A glutamine on one of the target's helices lies at the centre of this binding site, with leucines and arginines as close neighbours. The target is a transcriptional regulator with an XRE-family helix-turn-helix domain from Rhodocyclus, and the sequence may cover only one domain of it. The binder is a nanobody of 118 residues.

Target sequence: MSSVHDRFPRLVRQLRKARGWSQEQLAEQADLNRSYVGEIERGTAAPSLQTAEKLAQALDLQLSALLAQCERSAQGAAAAHARRGVFDGYSLLSRAESKE

Starting nanobody: QVQLVESGGGLVQAGGSLRLSCAASGSVSNILFQGWYRQAPGKQRDFLAVIITGINIQYADSVKGRFTISRDNAKNTAYLQMNSLKVEDTAVYYCAADLWDDDDGAYWGQGTQVTVSS

Predicted structure:
């Protein structure tokens, strides 16, 4: 959970840059204020779920996919520590899954 | 650190096709995205297409339907298939990639020239 809070601003910036967009262009696409987009990317403002959804939609993603990428980074670190499979325990994503 | 090497550029007639390759090496297990861009003389670099790992593929409207990005994960290589080429597609084409946990910004290839003649 804390890694999602740290990762989300950085991921938004990286995906904006992947499109070649300025912060102003992202703000226009998301119907947000440019300086607020800057604050979000710097981590000095925490977006609401509605704002996070606007950002994801502007970047042509579902919010769930964006958040899953943030969580995948945290899971990747945990998986390197503990082997993860379908497994002897439970799997919240038993998911069964297919998600990546 | 990721190194990117583009290849496949060249001269092609309008209406023709060309496939560009971008071979990635180094820390390739952490790639967040790998994408294609171009820059014509006197113009800003334009976004063309990107694969965002585990999420989706996105295209600029100007090339949708004509260009296709794909990736061979075994070779760590991204491709840009360009069909129905036009003179205005003439540019230097660049591959770029970024890592999900890297603060240094995106890594860029050297560029490969594509020239479309009428």
């Amino acid at each position: 959970m804390s890694s999602v809070h740290d990762r989300f601003p950085r991921l938004v910036r990286q995906l904006r840059k992947a499109r070649g967009w300025s912060q102003e262009q992202l703000a226009e696409q998301a119907d947000l204020n440019r300086s607020y987009v800057g604050e979000i990317e710097r981590g000095t403002a925490a977006p609401s779920l509605q704002t996070a959804e606007k950002l994801a939609q502007a970047l042509d993603l579902q919010l769930s996919a964006l958040l899953a990428q943030c969580e995948r980074s945290a899971q990747g670190a945990a998986a390197a520590h503990a082997r993860r499979g379908v497994f002897d325990g439970y799997s919240l994503l038993s998911r069964a899954e297919s998600k990546e | 650190q990721v190194q990117l090497v583009e290849s496949g550029g060249g001269l092609v007639q309008a209406g023709g096709s060309l496939r560009l390759s971008c071979a990635a090496s180094g820390s390739v297990s952490n790639i967040l995205f790998q994408g294609w861009y171009r820059q014509a003389p006197g113009k800003q670099r334009d976004f063309l297409a990107v694969i965002i790992t585990g999420i989706n593929i996105q295209y600029a409207d100007s090339v949708k339907g004509r260009f296709t990005i794909s990736r061979d994960n075994a070779k760590n290589t991204a491709y840009l298939q360009m069909n129905s080429l036009k003179v205005e597609d003439t540019a230097v084409y660049y591959c770029a990639a970024d890592l999900w946990d890297d603060d240094d910004g995106a890594y860029w290839g050297q560029g490969t020239q594509v020239t479309v003649s009428s």

Every structure here is a prediction, and each verdict on binding comes from assessing those models, with nothing measured. Numbering runs sequentially along each chain and follows no antibody scheme.

The glutamine is the target's Gln14. In the starting model, CDR1 lies against it and against the target's Leu11, Leu15 and Ala18. CDR2 reaches the target's Arg19 and the backbone around Asp60, while CDR3 meets Gln14, Arg7 and Arg10. Each design is built from, and compared with, the best so far, called the incumbent. Changed residues always belong to the binder.

## Design 1: position 98

Changing Asp98 to Trp in CDR3 is predicted to be strongly deleterious. The aspartate hydrogen-bonds to the target's Gln14, whereas tryptophan only rests against Gln14 and Ala18. The binder shifts, gaining some CDR1 contacts but losing CDR2's hydrogen bonds to the target's Asp60 backbone. A bulky ring seems a poor substitute for a small polar partner.

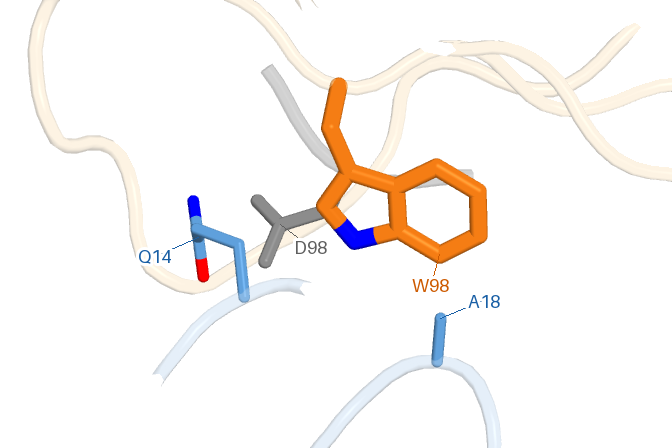
Asp98 to Trp beside the target's Gln14 and Ala18, with the old side chain gray, the new one orange and target residues blue. The close-ups each come from a single predicted structure, whose polar contacts are dashed; a bond that most other predictions lack is treated as absent in the text.

## Design 2: position 33

With Phe33 to His in CDR1, the modelled interaction gets weaker. Both rings lie against the target's Ala18, but the pose moves and the binder's Asp98 loses its hydrogen bond to Gln14. The smaller, more polar ring may support this patch less well.

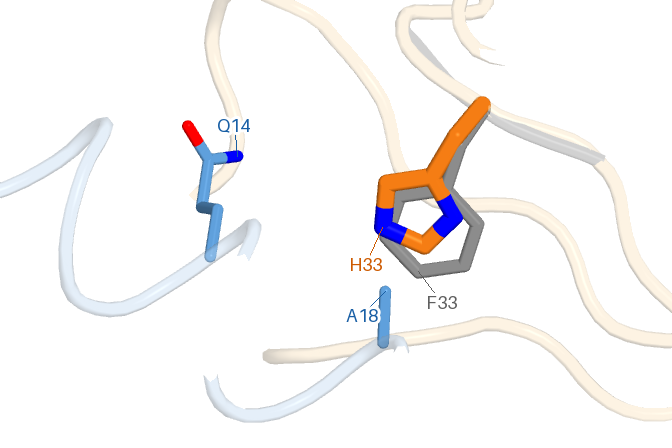
Phe33 to His near the target's Gln14 and Ala18, with the old binder laid onto the new pose.

## Design 3: position 32

Leu32 to Arg in CDR1 is expected to reduce affinity sharply. Leucine nestles against the target's Leu11, Gln14 and Leu15, a largely nonpolar surface where a long, charged side chain is probably unwelcome. The variant cannot be placed reliably, so its contacts are unknown.

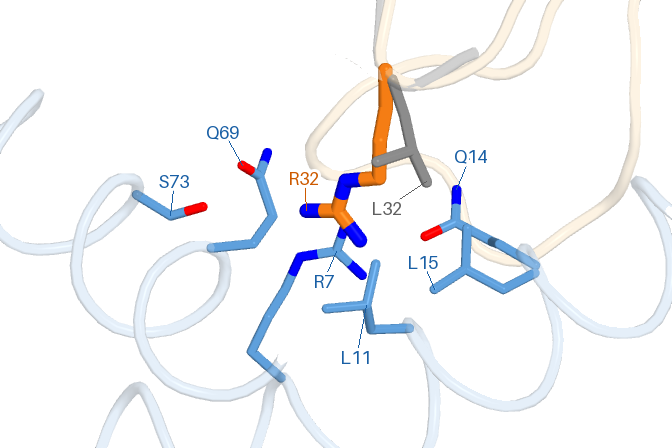
Leu32 to Arg near the target's Leu11, Gln14 and Leu15, with the variant laid onto the earlier pose.

## Design 4: position 33

When Phe33 is changed to Trp, predicted affinity rises. The pose adjusts, and tryptophan keeps the contact with the target's Ala18 while adding a hydrogen bond to the Gln14 backbone. Its indole offers a broad face together with an NH donor that phenylalanine lacks, which plausibly explains the gain. This design becomes the incumbent.

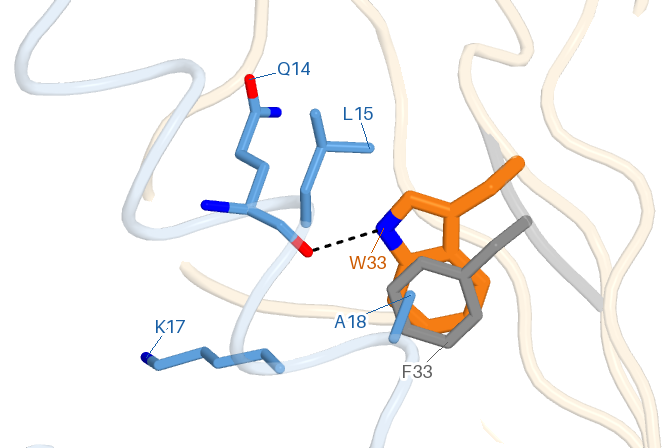
Phe33 to Trp among the target's Gln14, Leu15, Lys17 and Ala18.

## Design 5: position 56

Asn56 to Ile in CDR2 makes the modelled interaction much weaker. Asparagine hydrogen-bonds to the backbone of the target's Asp60, while isoleucine, which has no polar group, leans on Leu61 instead. In the shifted pose the binder's Ile55 leaves Gln69. A new salt bridge from its Asp101 to Arg10 apparently cannot compensate.

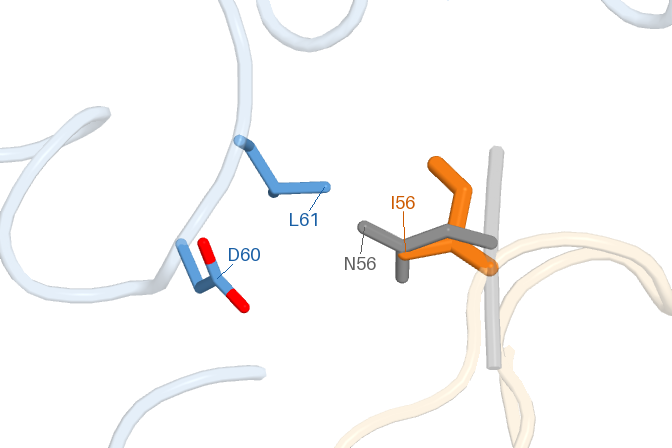
Asn56 to Ile beside the target's Asp60 and Leu61.

## Design 6: positions 31 and 32

Together, Ile31 to Glu and Leu32 to Ser are predicted to be highly deleterious. Position 31 has no lasting target contact in either form. Serine gives up leucine's packing against the target's Leu11 and only grazes Gln14. That lost nonpolar bulk is the likelier cause, though the changes are not separated.

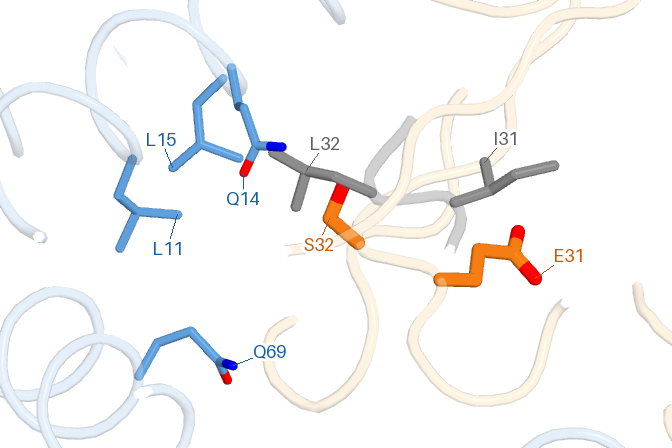
Leu32 to Ser and Ile31 to Glu near the target's Leu11, Gln14, Leu15 and Gln69.

## Design 7: positions 50 and 53

Val50 to Tyr and Thr53 to Ala, both in CDR2, lower predicted affinity steeply. Valine only brushes the target's Ala18, whereas tyrosine presses on Ala18 and Arg19. Position 53 keeps its backbone hydrogen bond to Gln69. The binder moves, and Trp33 loses its bond to the Gln14 backbone, so the added ring may be displacing a more useful contact.

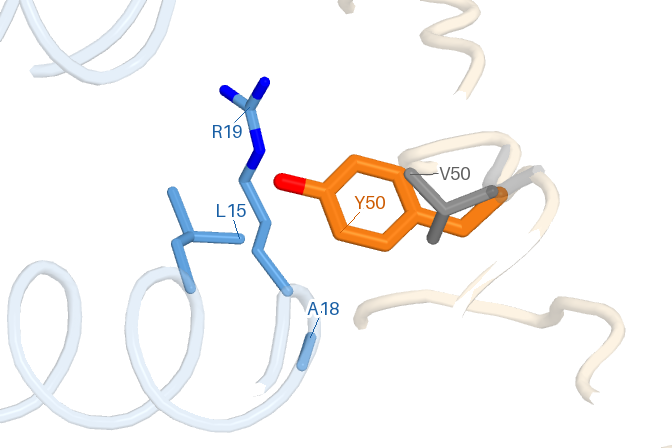
Val50 to Tyr beside the target's Leu15, Ala18 and Arg19.

## Design 8: positions 100 and 102

Trp100 to Lys with Asp102 to Ser, in CDR3, is expected to enhance affinity. Tryptophan lies against the target's Leu11, Cys70, Arg72 and Ser73, while lysine merely skims Gln69. Position 102 keeps its backbone hydrogen bond to Gln14.

As the pose shifts, the binder's Asp101 forms salt bridges with the target's Arg7 and Arg10 and a hydrogen bond to Ser73. These may outweigh the lost packing, although neither change can be credited alone. Both are carried forward with Trp33 in the new incumbent.

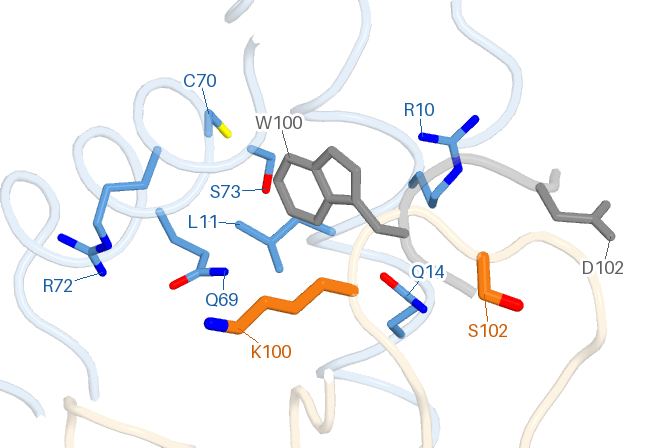
Trp100 to Lys and Asp102 to Ser near the target's Arg10, Leu11, Gln14, Gln69 and Ser73.

## Design 9: position 103

Asp103 to Tyr in CDR3 is predicted to be neutral. Salt bridges to the target's Arg10 and Arg13 give way to a hydrogen bond and packing with Arg10, and the binder's Ser102 loses its backbone bond to Gln14. Aromatic rings pair well with arginine, which may balance the exchange. The incumbent keeps Asp103.

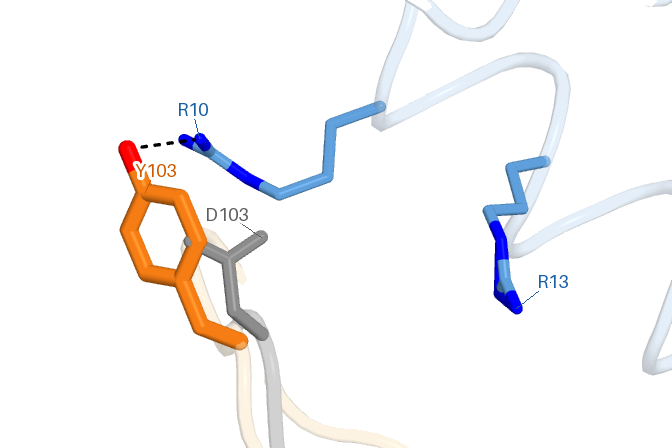
Asp103 to Tyr beside the target's Arg10 and Arg13.

## Design 10: positions 98 and 102

Predicted affinity falls a long way with Asp98 to Phe and Ser102 to Asn. Both original residues hydrogen-bond to the target's Gln14, the serine through its backbone. No dependable pose emerges for the variant. Phenylalanine cannot replace aspartate's bond, echoing design 1, but Asn102 may share the blame.

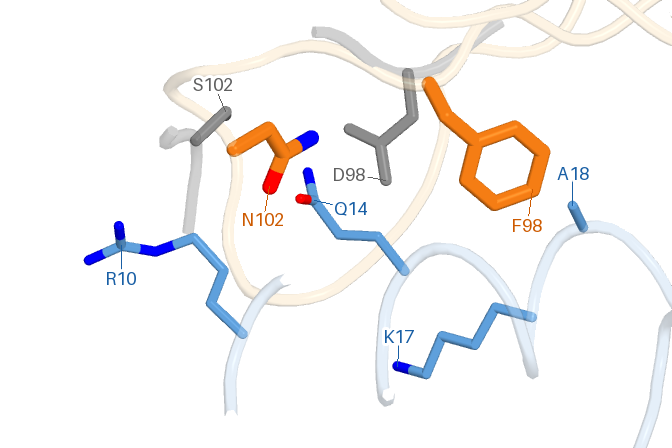
Asp98 to Phe and Ser102 to Asn near the target's Arg10, Gln14 and Ala18, with the variant laid onto the earlier pose.

## Design 11: positions 33 and 101

Combining Trp33 to Met with Asp101 to Tyr greatly weakens the modelled interaction. Methionine contacts the target's Gln14, Leu15 and Ala18 without tryptophan's hydrogen bond. Tyrosine rests on Arg7 and makes hydrogen bonds involving Gln14 and Gln69, but the salt bridges to Arg7 and Arg10 disappear. Either loss could account for the result.

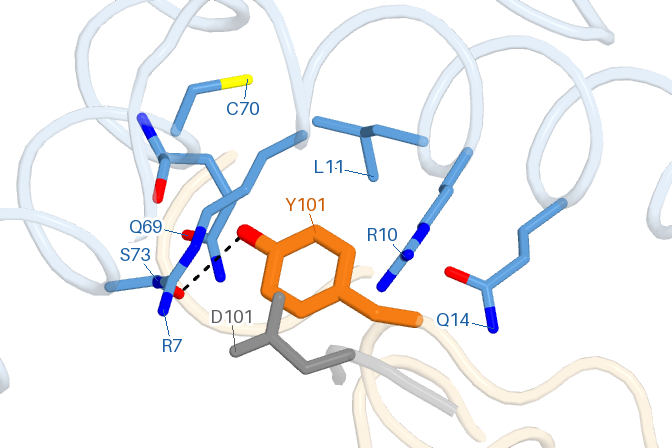
Asp101 to Tyr among the target's Arg7, Arg10, Gln14, Gln69 and Ser73.

## Design 12: positions 32 and 58

Leu32 to Gln plus Gln58 to Tyr is expected to reduce affinity substantially. Gln32 still meets the target's Leu11 and Gln14 but brings a polar group to that surface. Tyr58 retains the hydrogen bond to the Leu59 backbone and drops those to Arg19 and the Asp60 backbone. The binder's Asp98 also lets go of Gln14, so the damage probably spans several loops.

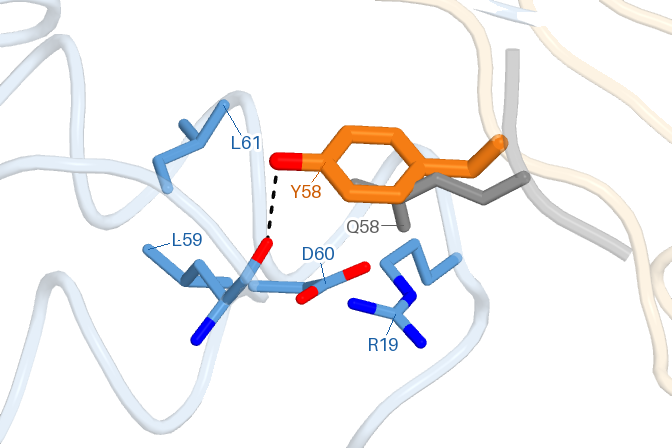
Gln58 to Tyr beside the target's Arg19, Leu59, Asp60 and Leu61.

## Design 13: position 57

Ile57 to Tyr in CDR2 leaves predicted affinity about the same. Isoleucine has no persistent target contact, while tyrosine touches and hydrogen-bonds to the target's Asp88, outside the main site. The contacts do not explain why this brings no gain, and Ile57 stays.

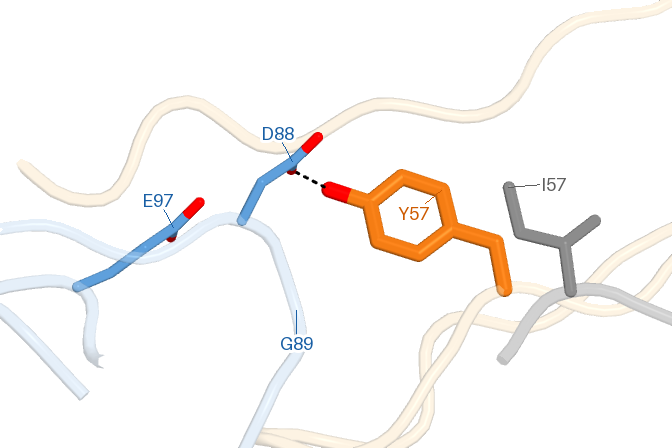
Ile57 to Tyr near the target's Asp88, Gly89 and Glu97.

## Design 14: positions 52 and 100

The pairing of Ile52 to Trp and Lys100 to Tyr is predicted to be severely deleterious. Ile52 sits against the target's Leu15, and Lys100 has only a glancing contact with Gln69. The variant's placement is too uncertain to read. Crowding at Leu15 is a reasonable guess, since earlier incumbents accommodate a large ring at position 100.

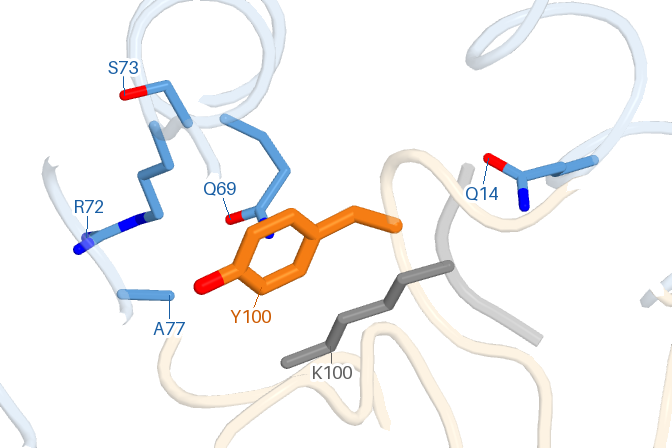
Lys100 to Tyr near the target's Gln14, Gln69, Arg72 and Ser73.

## Design 15: position 33

With Trp33 to Asn, the modelled interaction gets far weaker. Asparagine makes only slight contact with the target's Gln14, Leu15 and Ala18. The hydrogen bond to the Gln14 backbone goes, as does the one from the binder's Asp98 to Gln14. As histidine also suggests, a donor seems of little use here without a large ring to position it.

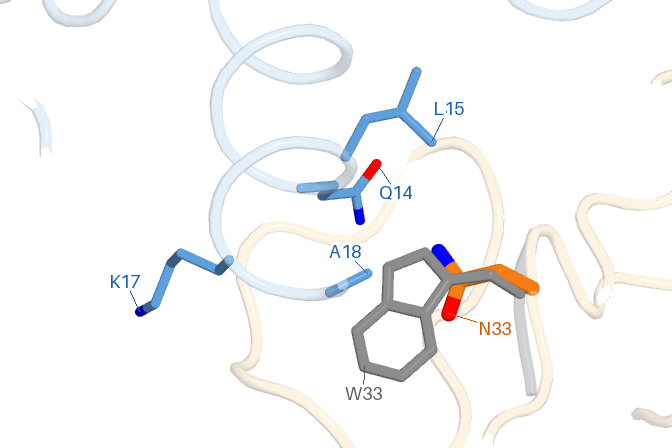
Trp33 to Asn among the target's Gln14, Leu15, Lys17 and Ala18.

## Design 16: positions 32 and 33

Predicted affinity falls with Leu32 to Ile and Trp33 to Ile. Ile32 only grazes the target's Leu11, Gln14 and Gln69, hinting that shape matters as well as hydrophobicity. Ile33 packs against Gln14 and Leu15 but forms no hydrogen bond, and the binder's Asp98 again loses its bond to Gln14. Its Lys100 gains bonds to the target backbone yet approaches the like-charged Arg7.

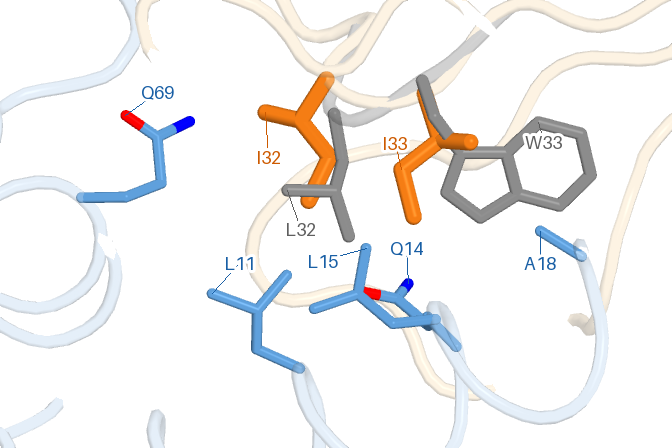
Trp33 to Ile and Leu32 to Ile near the target's Leu11, Gln14, Leu15 and Ala18, with the old binder laid onto the new pose.

## Design 17: positions 58 and 102

Gln58 to Glu with Ser102 to Asn is expected to reduce affinity greatly. Glutamate forms a salt bridge with the target's Arg19, but it cannot donate hydrogen bonds to the Leu59 and Asp60 backbone, and its charge sits close to that of Asp60. Asn102 preserves the backbone bond to Gln14. Position 58 therefore looks responsible, though Asn102 is never tested alone.

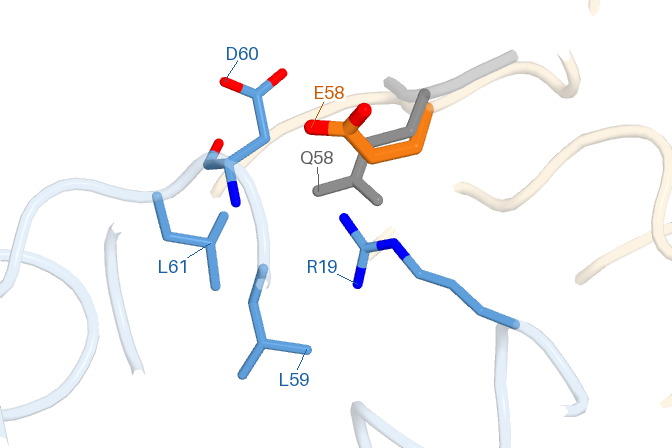
Gln58 to Glu beside the target's Arg19, Leu59, Asp60 and Leu61.

## What this target wants

The best overall is design 8, carrying Phe33 to Trp, Trp100 to Lys and Asp102 to Ser. Its interface is modelled with confidence, and its predicted affinity is far above that of the starting nanobody.

Final sequence: QVQLVESGGGLVQAGGSLRLSCAASGSVSNILWQGWYRQAPGKQRDFLAVIITGINIQYADSVKGRFTISRDNAKNTAYLQMNSLKVEDTAVYYCAADLKDSDDGAYWGQGTQVTVSS

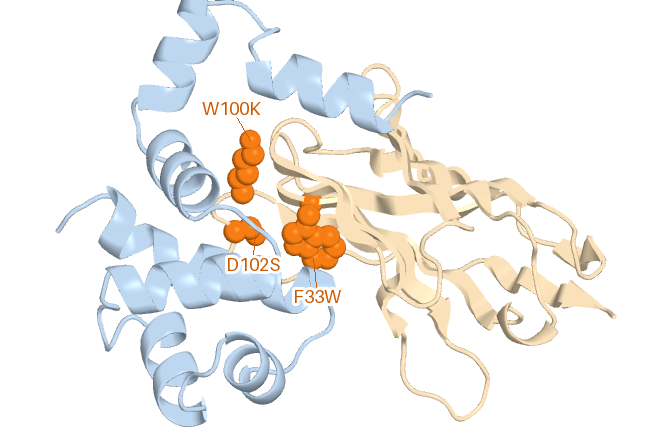
The final complex, with the target pale blue, the binder pale orange and side chains that differ from the start as orange spheres.

The predictions favor a binder that surrounds the target's Gln14. That means leucine at binder position 32 against Leu11, tryptophan at 33 to cover Ala18 and bond to the Gln14 backbone, and a small hydrogen-bond acceptor, aspartate, at 98. In CDR2 they favor neutral amides at 56 and 58, which can donate hydrogen bonds to the backbone around the target's Asp60. In CDR3 they favor an acidic residue at 101 facing Arg7 and Arg10, here accompanied by Lys100 and Ser102, while positions 57 and 103 tolerate tyrosine.

The models argue against polar or charged residues at 32, smaller side chains at 33, an aromatic ring at 98 and a nonpolar residue at 56. Less certainly, because these come from paired changes, they also disfavor extra bulk at 50 or 52 and a negative charge at 58 beside the target's Asp60.